Target, the bacterial chromosome partition protein Smc: MNDTRRKAIAAHLEALSELRSRLESFRDELDDLRTEESDAFEAMPESLQASERGQASEEAASKLEDASSELDDAISAIESAESGLEDAQA

Starting antibody Fv: VH: QVQLQESGPGLVKPSETLSLTCTVSGGSIRMYSWSWIRQPPGKGLEWIGYISGSGRTKYNPSLKSRVTISVDTAKNQFSLNLNSVTAADTAVYYCARIDFKRVGPGGVRRLLLVWGQGTPVTVSS VL: DIVMTQSPLSLPVTPGEPASMSCRSSQSFVNSNGRNSVDWYLQKPGQSPQLLIYLASIRSSGVSDRFSGSGSGTNFTLKISRVEAEDVGVYYCMQVRNHRYTFGPGTKVDIK

In silico complex, binder last:
């Protein structure tokens, strides 16, 4: 590893960190939407919670959680790549 | 008001599977995510993993090869299986609900707000 | 992987006096937009853990204003302005990152 290649890796680390930060923001927006959905569901009368509308609300919250979890997996993969690049700079 | 109750055998033989169930009362199991946490005697808390209402899981890497968490929406229950147990798996096992709390614009915190009472499990021949 | 440490591990206290304990994370929150802060849990003798403080400084519902949290980055502090007998127990800091939950080893608070 030479200084030219270390400098190139440093630029990639910076870019990966920016991408990870943006993905973290998207995941947090999905968590916010899920929280809004769960708050709305909890505000429904019991009879409405059991209805088709209530079931659709549960499904929506579940889908938002799944999407948030997928973004977490992507974020973890970027963190692993960053760790590998840091090791390569040594 | 949501309540959680752990159940299962208090004694498990080494090399067998520890199986626990958490029964959820007063709330929708599909609306939230659900966690297992354990505490060995005289020791601190260790997170085991969680399951979403749709069945998506994440596990503590130290346990991942032996752990399965599952959900039964019809019974409003979620469960823990821990394979190939040893004396090191002796602990009080807690179930908990993962709550989502808004803390500002675009900010949500994942919290272990509602806990079961815990169930002691001993691994011994 | 995150390593959480707490200091002191044992904290003898006198009722009516202030108390302070700390938590350190092996990873910084600098790149997380504040989302990977710490939460504090209290486990009273014979009870399940209960949430005390979240996002380093926000008290959970019903928690006395005698409790305050502070800190950022890798260092966090929990303070009790005036200790009461019911404050006895083990205080855990906890960090959630990428849906993984990591507890510190705990600070055991006991009456002197």

The site is a helical, strongly acidic surface spanning target R20 to E79, with exposed hydrophobic residues at F41 and I75 and basic ones including R27 and R34. The starting Fv meets it through all three VH CDRs, CDR-L1 and CDR-L3. Binder residues carry a VH or VL prefix and are numbered sequentially along each chain, not by an antibody scheme. All structures and effects described here are computed predictions, and no binding was measured.

## Candidate 1

The binder is changed by VH S28->T + VH R102->Q + VH R110->K, with no net effect on predicted binding. In CDR-H1, threonine preserves the serine's contact with target F41 and hydrogen bond to E58. In CDR-H3, VH Q102 replaces salt bridges to target D32 and E36 with a hydrogen bond to D32. VH K110 loses the bridges to target D31 and E65 and only grazes D72. The contacts do not explain why these losses are tolerated. The starting design remains the parent sequence.

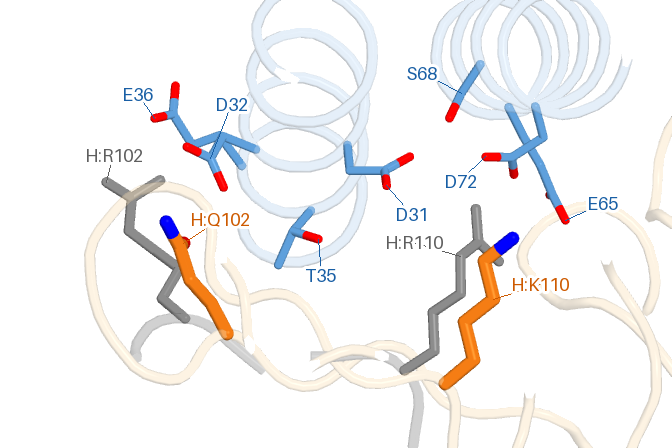
VH R102->Q + VH R110->K near target D31, D32, E36 and E65, with old side chains gray, new ones orange and target residues blue. The close-ups each come from a single predicted structure, whose polar contacts are dashed; the text follows the consensus of the predictions, so the two can differ.

## Candidate 2

The interaction made by the VH F100->L + VL F29->L variant is predicted to gain strength over the parent sequence. VH F100, in CDR-H3, lies against target R34 and E65, whereas leucine retains only R34. VL position 29, in CDR-L1, has no persistent target contact with either residue. A smaller side chain may let either loop settle better, but no new contact explains the gain and neither mutation is tested alone. Both are carried forward.

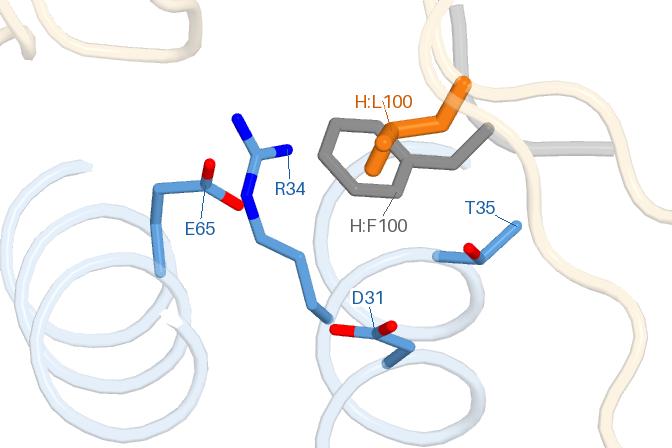
VH F100->L beside target R34 and E65.

## Candidate 3

If the binder is given VH S28->I + VH M31->N, it will likely bind the target much worse. No reliable pose emerges. In the parent sequence, VH S28 hydrogen-bonds to target E58, and VH M31 nestles among S38, F41, E58 and A61. Isoleucine lacks the hydroxyl and asparagine is shorter and more polar than methionine, so either could undermine this CDR-H1 patch. Both are discarded.

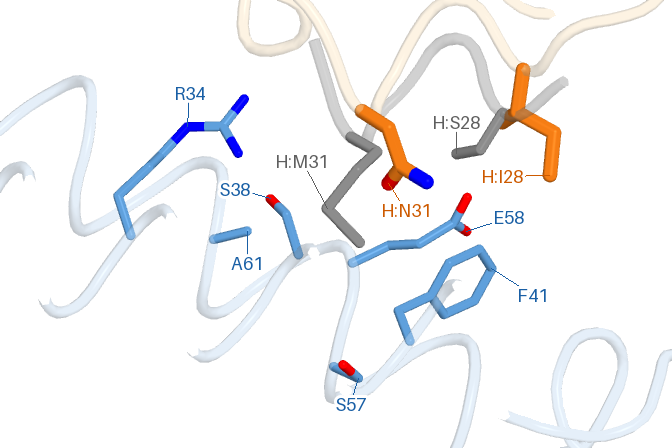
VH S28->I + VH M31->N near target S38, F41, E58 and A61.

## Candidate 4

The binder bearing VH R110->L + VL N98->T is expected to engage the target far less tightly than the parent sequence does, and cannot be placed with confidence. Leucine cannot form the salt bridges of VH R110 to target D31 and E65, while VL N98, in CDR-L3, only brushes S76 in the parent sequence. Since lysine was tolerated in candidate 1, a hydrophobic group among these acids is the likelier cause. Neither mutation is kept.

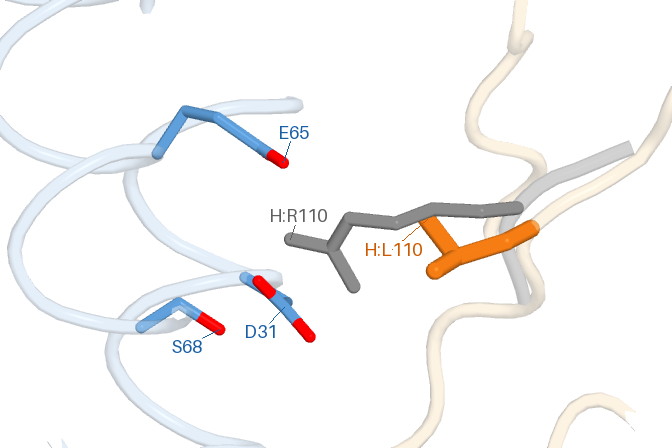
VH R110->L near target D31, E65 and S68.

## Candidate 5

If VH Y32->D + VH R56->N + VL H99->Y is engineered into the binder, the target is predicted to find it an essentially unchanged partner. VH position 32 loses its hydrogen bond to target E42, and position 56, in CDR-H2, loses its salt bridges to E70 and D73. VL Y99 exchanges the histidine's hydrogen bond to target D72 for bonds to E65 and the S69 backbone. Together with new contacts elsewhere at target T35 and E24, this may offset the losses. The parent sequence stands.

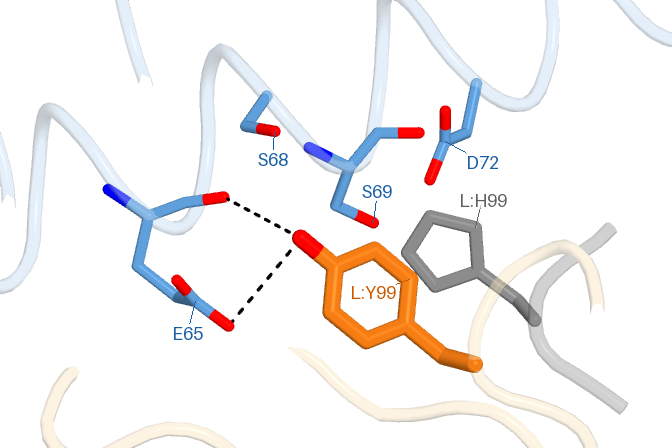
VL H99->Y among target E65, S68, S69 and D72.

## Candidate 6

The binder is changed by VH K58->R + VH L100->I + VH R110->W, and severe impairment of predicted binding follows. The bound position is uncertain. Arginine preserves the charge that paired with target D73, and isoleucine is a modest change beside R34. Tryptophan, however, puts a bulky neutral ring where arginine bridged target D31 and E65. This echoes candidate 4, although neither isolates VH position 110. The set is dropped.

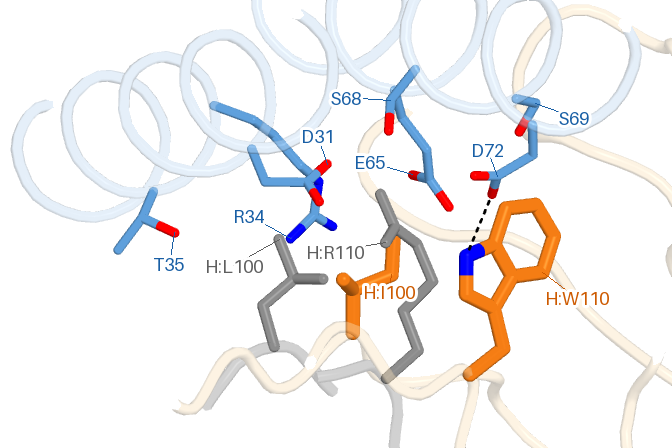
VH L100->I + VH R110->W near target D31, R34 and E65.

## Candidate 7

The interaction made by the VH L100->K variant keeps roughly the predicted strength of the parent sequence. Lysine gives up the leucine's contact with target R34, forming salt bridges to D31 and E65 and a hydrogen bond to S68. VH R110 already pairs with these acids in the parent sequence, and the cost of stripping water from another charge may cancel the benefit. Leucine stays.

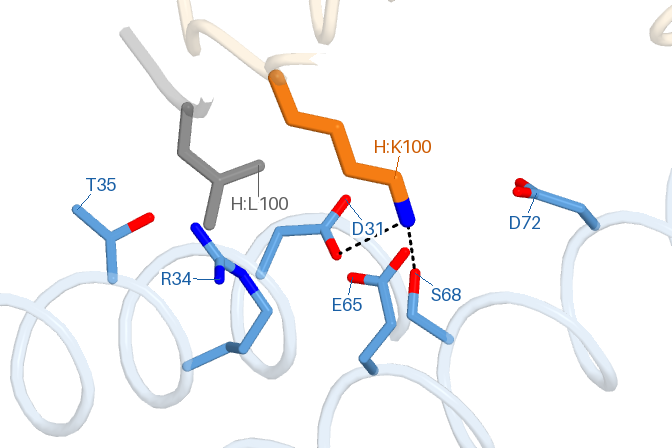
VH L100->K among target D31, R34, E65 and S68.

## Candidate 8

Given VH R102->K + VH G106->D, the binder will likely bind about as well as before. VH position 102 switches its salt bridge from target D32 to E36 and still touches T35. VH G106 skims target D28 and D32, whereas aspartate makes no lasting contact. The pose shifts: VH D99 pairs with target R34 but approaches the like-charged E42, and VH M31 loses its backbone hydrogen bond to R34. These changes appear to balance, and neither mutation is retained.

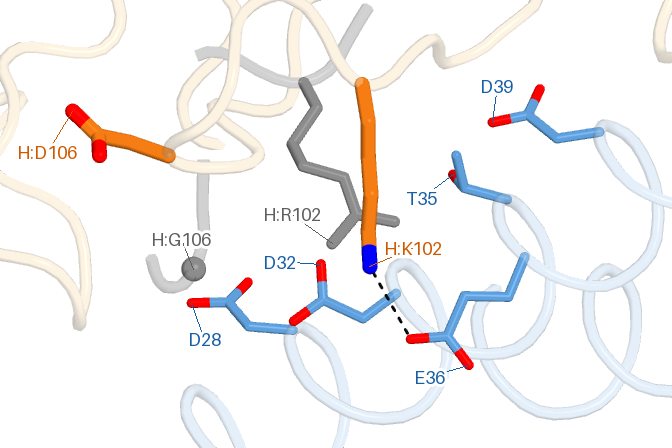
VH R102->K + VH G106->D near target D28, D32, T35 and E36.

## Candidate 9

The binder bearing VH K58->D is modelled to engage the target about as tightly as the parent sequence does. The CDR-H2 salt bridge to target D73 disappears, and aspartate finds no partner. Elsewhere, VH R56 loses its hydrogen bond to target S69 and VH R102 gains a bridge to D39. Tolerance of charge reversal suggests that the lysine contributes little. The parent sequence is unchanged.

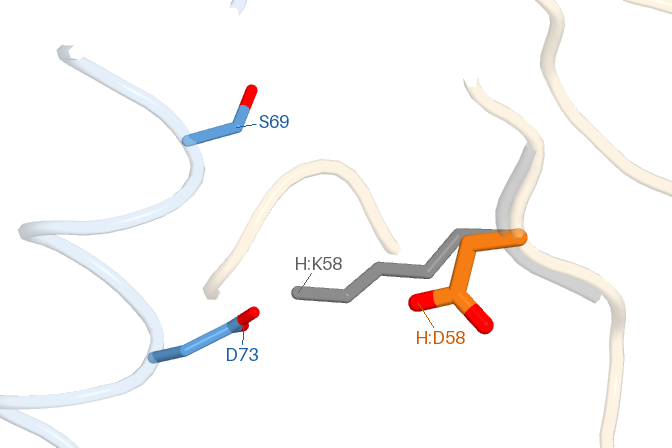
VH K58->D near target S69 and D73.

## Candidate 10

With VL N31->D + VL N33->K + VL N98->H, the binder is predicted to become a tighter partner. VL H98 turns a marginal contact with target S76 into packing against D72, I75 and S76, with hydrogen bonds to E79 and the D72 backbone. In CDR-L1, VL K33 converts a hydrogen bond with target D28 into a salt bridge, while VL D31, previously out of contact, just reaches E24. VL S32 also engages target S21 and E24. The broader VL footprint plausibly explains the gain, though individual contributions are unresolved. All three mutations enter the parent sequence.

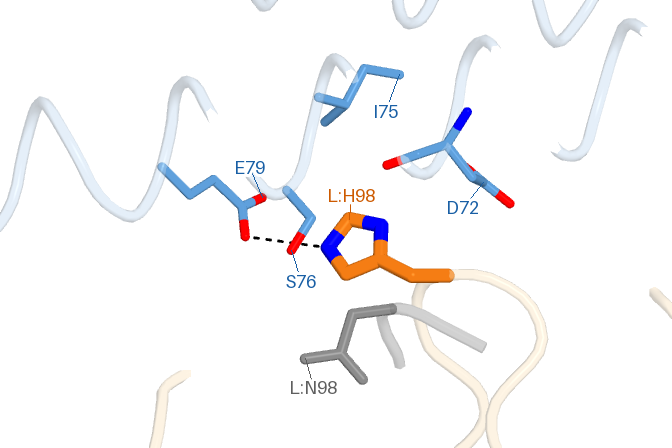
VL N98->H beside target D72, I75, S76 and E79.

## Candidate 11

The binder is changed by VH R30->E + VH R102->E, and predicted binding is heavily impaired. No dependable pose is found. In the parent sequence, VH R30 forms a salt bridge with target E58, and VH R102 with D32. Glutamates would face like charges at both places, making repulsion a probable cause. Both arginines are retained.

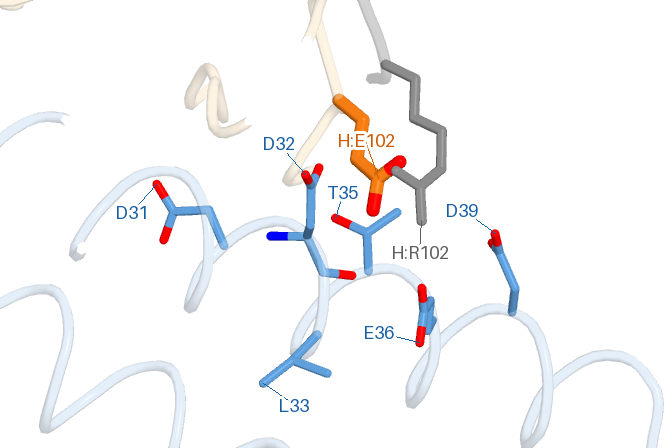
VH R102->E, laid onto the parent sequence's pose, near target D32, T35, E36 and D39.

## Candidate 12

The interaction made by the VH M31->F variant loses much of the parent sequence's predicted strength. Phenylalanine keeps the backbone hydrogen bond to target R34 and contact with F41 and E58, but loses S38 and A61. Neighboring VH S28 also detaches from target F41 and E58. The rigid ring apparently cannot follow a surface that flexible methionine fits, so hydrophobicity alone seems insufficient. Methionine stays.

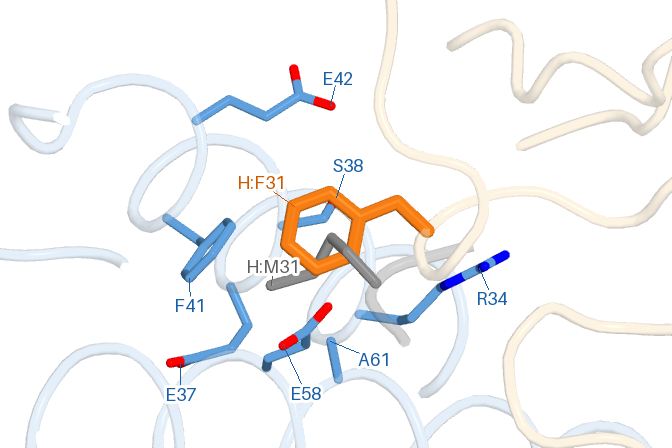
VH M31->F among target R34, S38, F41, E58 and A61.

## Candidate 13

If the binder is given VH G106->R, it will likely bind with little difference. Where glycine only grazes target D28, arginine reaches E29 and forms a salt bridge. However, VL K33 loses its bridge to target D28, so one ion pair may simply replace another. The mutation is not adopted.

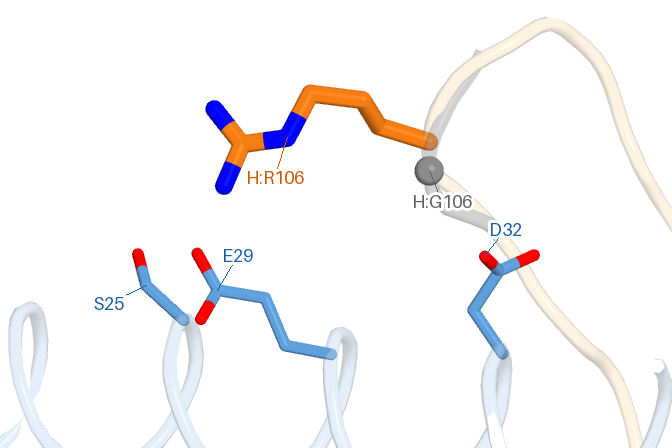
VH G106->R near target S25, E29 and D32.

## Candidate 14

The binder bearing VH S33->Y + VH R56->F is expected to engage the target far less tightly, with no well-defined pose. VH S33 sits lightly against target E65, and VH R56 lies along D66, S69 and E70, with salt bridges to E70 and D73. Candidate 5 tolerated loss of this arginine, albeit with other changes, so aromatic bulk against a polar surface may matter more than the missing charge. Both mutations are discarded.

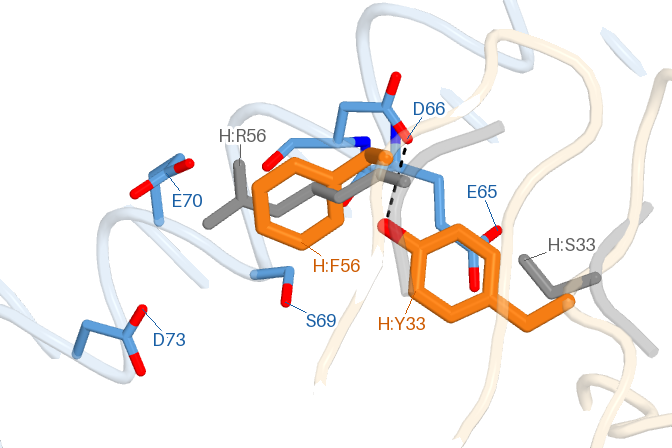
VH S33->Y + VH R56->F near target E65, D66, S69, E70 and D73.

## Candidate 15

If VL H99->R is engineered into the binder, the target is predicted to find it a tighter partner. Histidine touches target S69 and hydrogen-bonds to D72. Arginine forms salt bridges with target D31, E65 and D72, rests against S68 and S69, and hydrogen-bonds to the side chain and backbone of S68. Its reach and positive charge appear to suit this acidic cluster, outweighing a new approach of VH R109 to target R27. The mutation is carried forward.

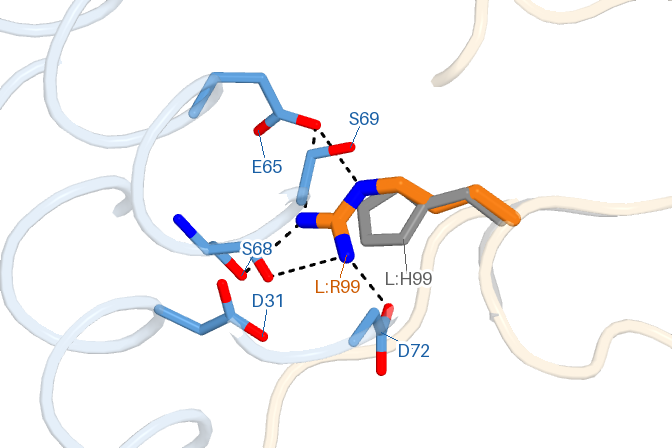
VL H99->R among target D31, E65, S68, S69 and D72.

## Final design and site preferences

Candidate 15 is the best design overall: VH: QVQLQESGPGLVKPSETLSLTCTVSGGSIRMYSWSWIRQPPGKGLEWIGYISGSGRTKYNPSLKSRVTISVDTAKNQFSLNLNSVTAADTAVYYCARIDLKRVGPGGVRRLLLVWGQGTPVTVSS VL: DIVMTQSPLSLPVTPGEPASMSCRSSQSLVDSKGRNSVDWYLQKPGQSPQLLIYLASIRSSGVSDRFSGSGSGTNFTLKISRVEAEDVGVYYCMQVRHRRYTFGPGTKVDIK

It carries VH F100->L + VL F29->L + VL N31->D + VL N33->K + VL N98->H + VL H99->R. Its predicted binding is far better than that of the starting design, and its interface is modelled with moderate confidence.

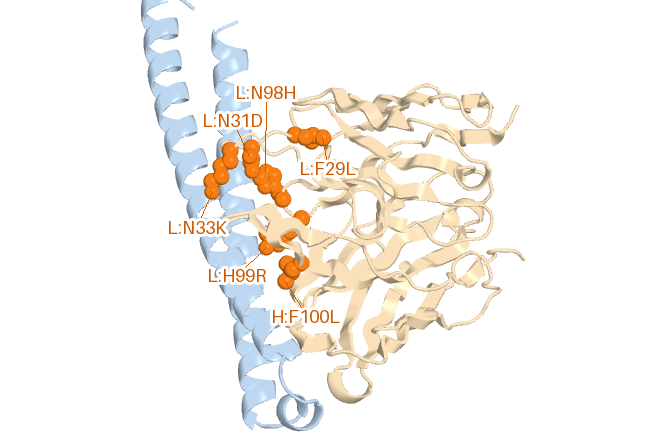
The final complex, with the target pale blue, the binder pale orange and side chains that differ from the start as orange spheres.

The predictions favor long basic side chains at the acidic cluster of target D31, E65 and D72, most clearly arginine at VL 99, alongside a positive residue at VH 110. Around target F41 and A61, they favor flexible methionine at VH 31 and a small hydroxyl residue at VH 28. With support only from combined mutations, they also favor leucine at VH 100 against target R34, lysine at VL 33 facing D28, and histidine at VL 98 beside I75 and E79.

The predictions disfavor phenylalanine at VH 31. They also argue, from combined mutations, against hydrophobic residues at VH 110, aromatic rings together at VH 33 and 56, and glutamates together at VH 30 and 102. Positive charge is not rewarded everywhere: adding it at VH 100 or 106, or reversing it at VH 58, changes little. The best-supported charge is one that reaches several target acids while also fitting closely against the helix.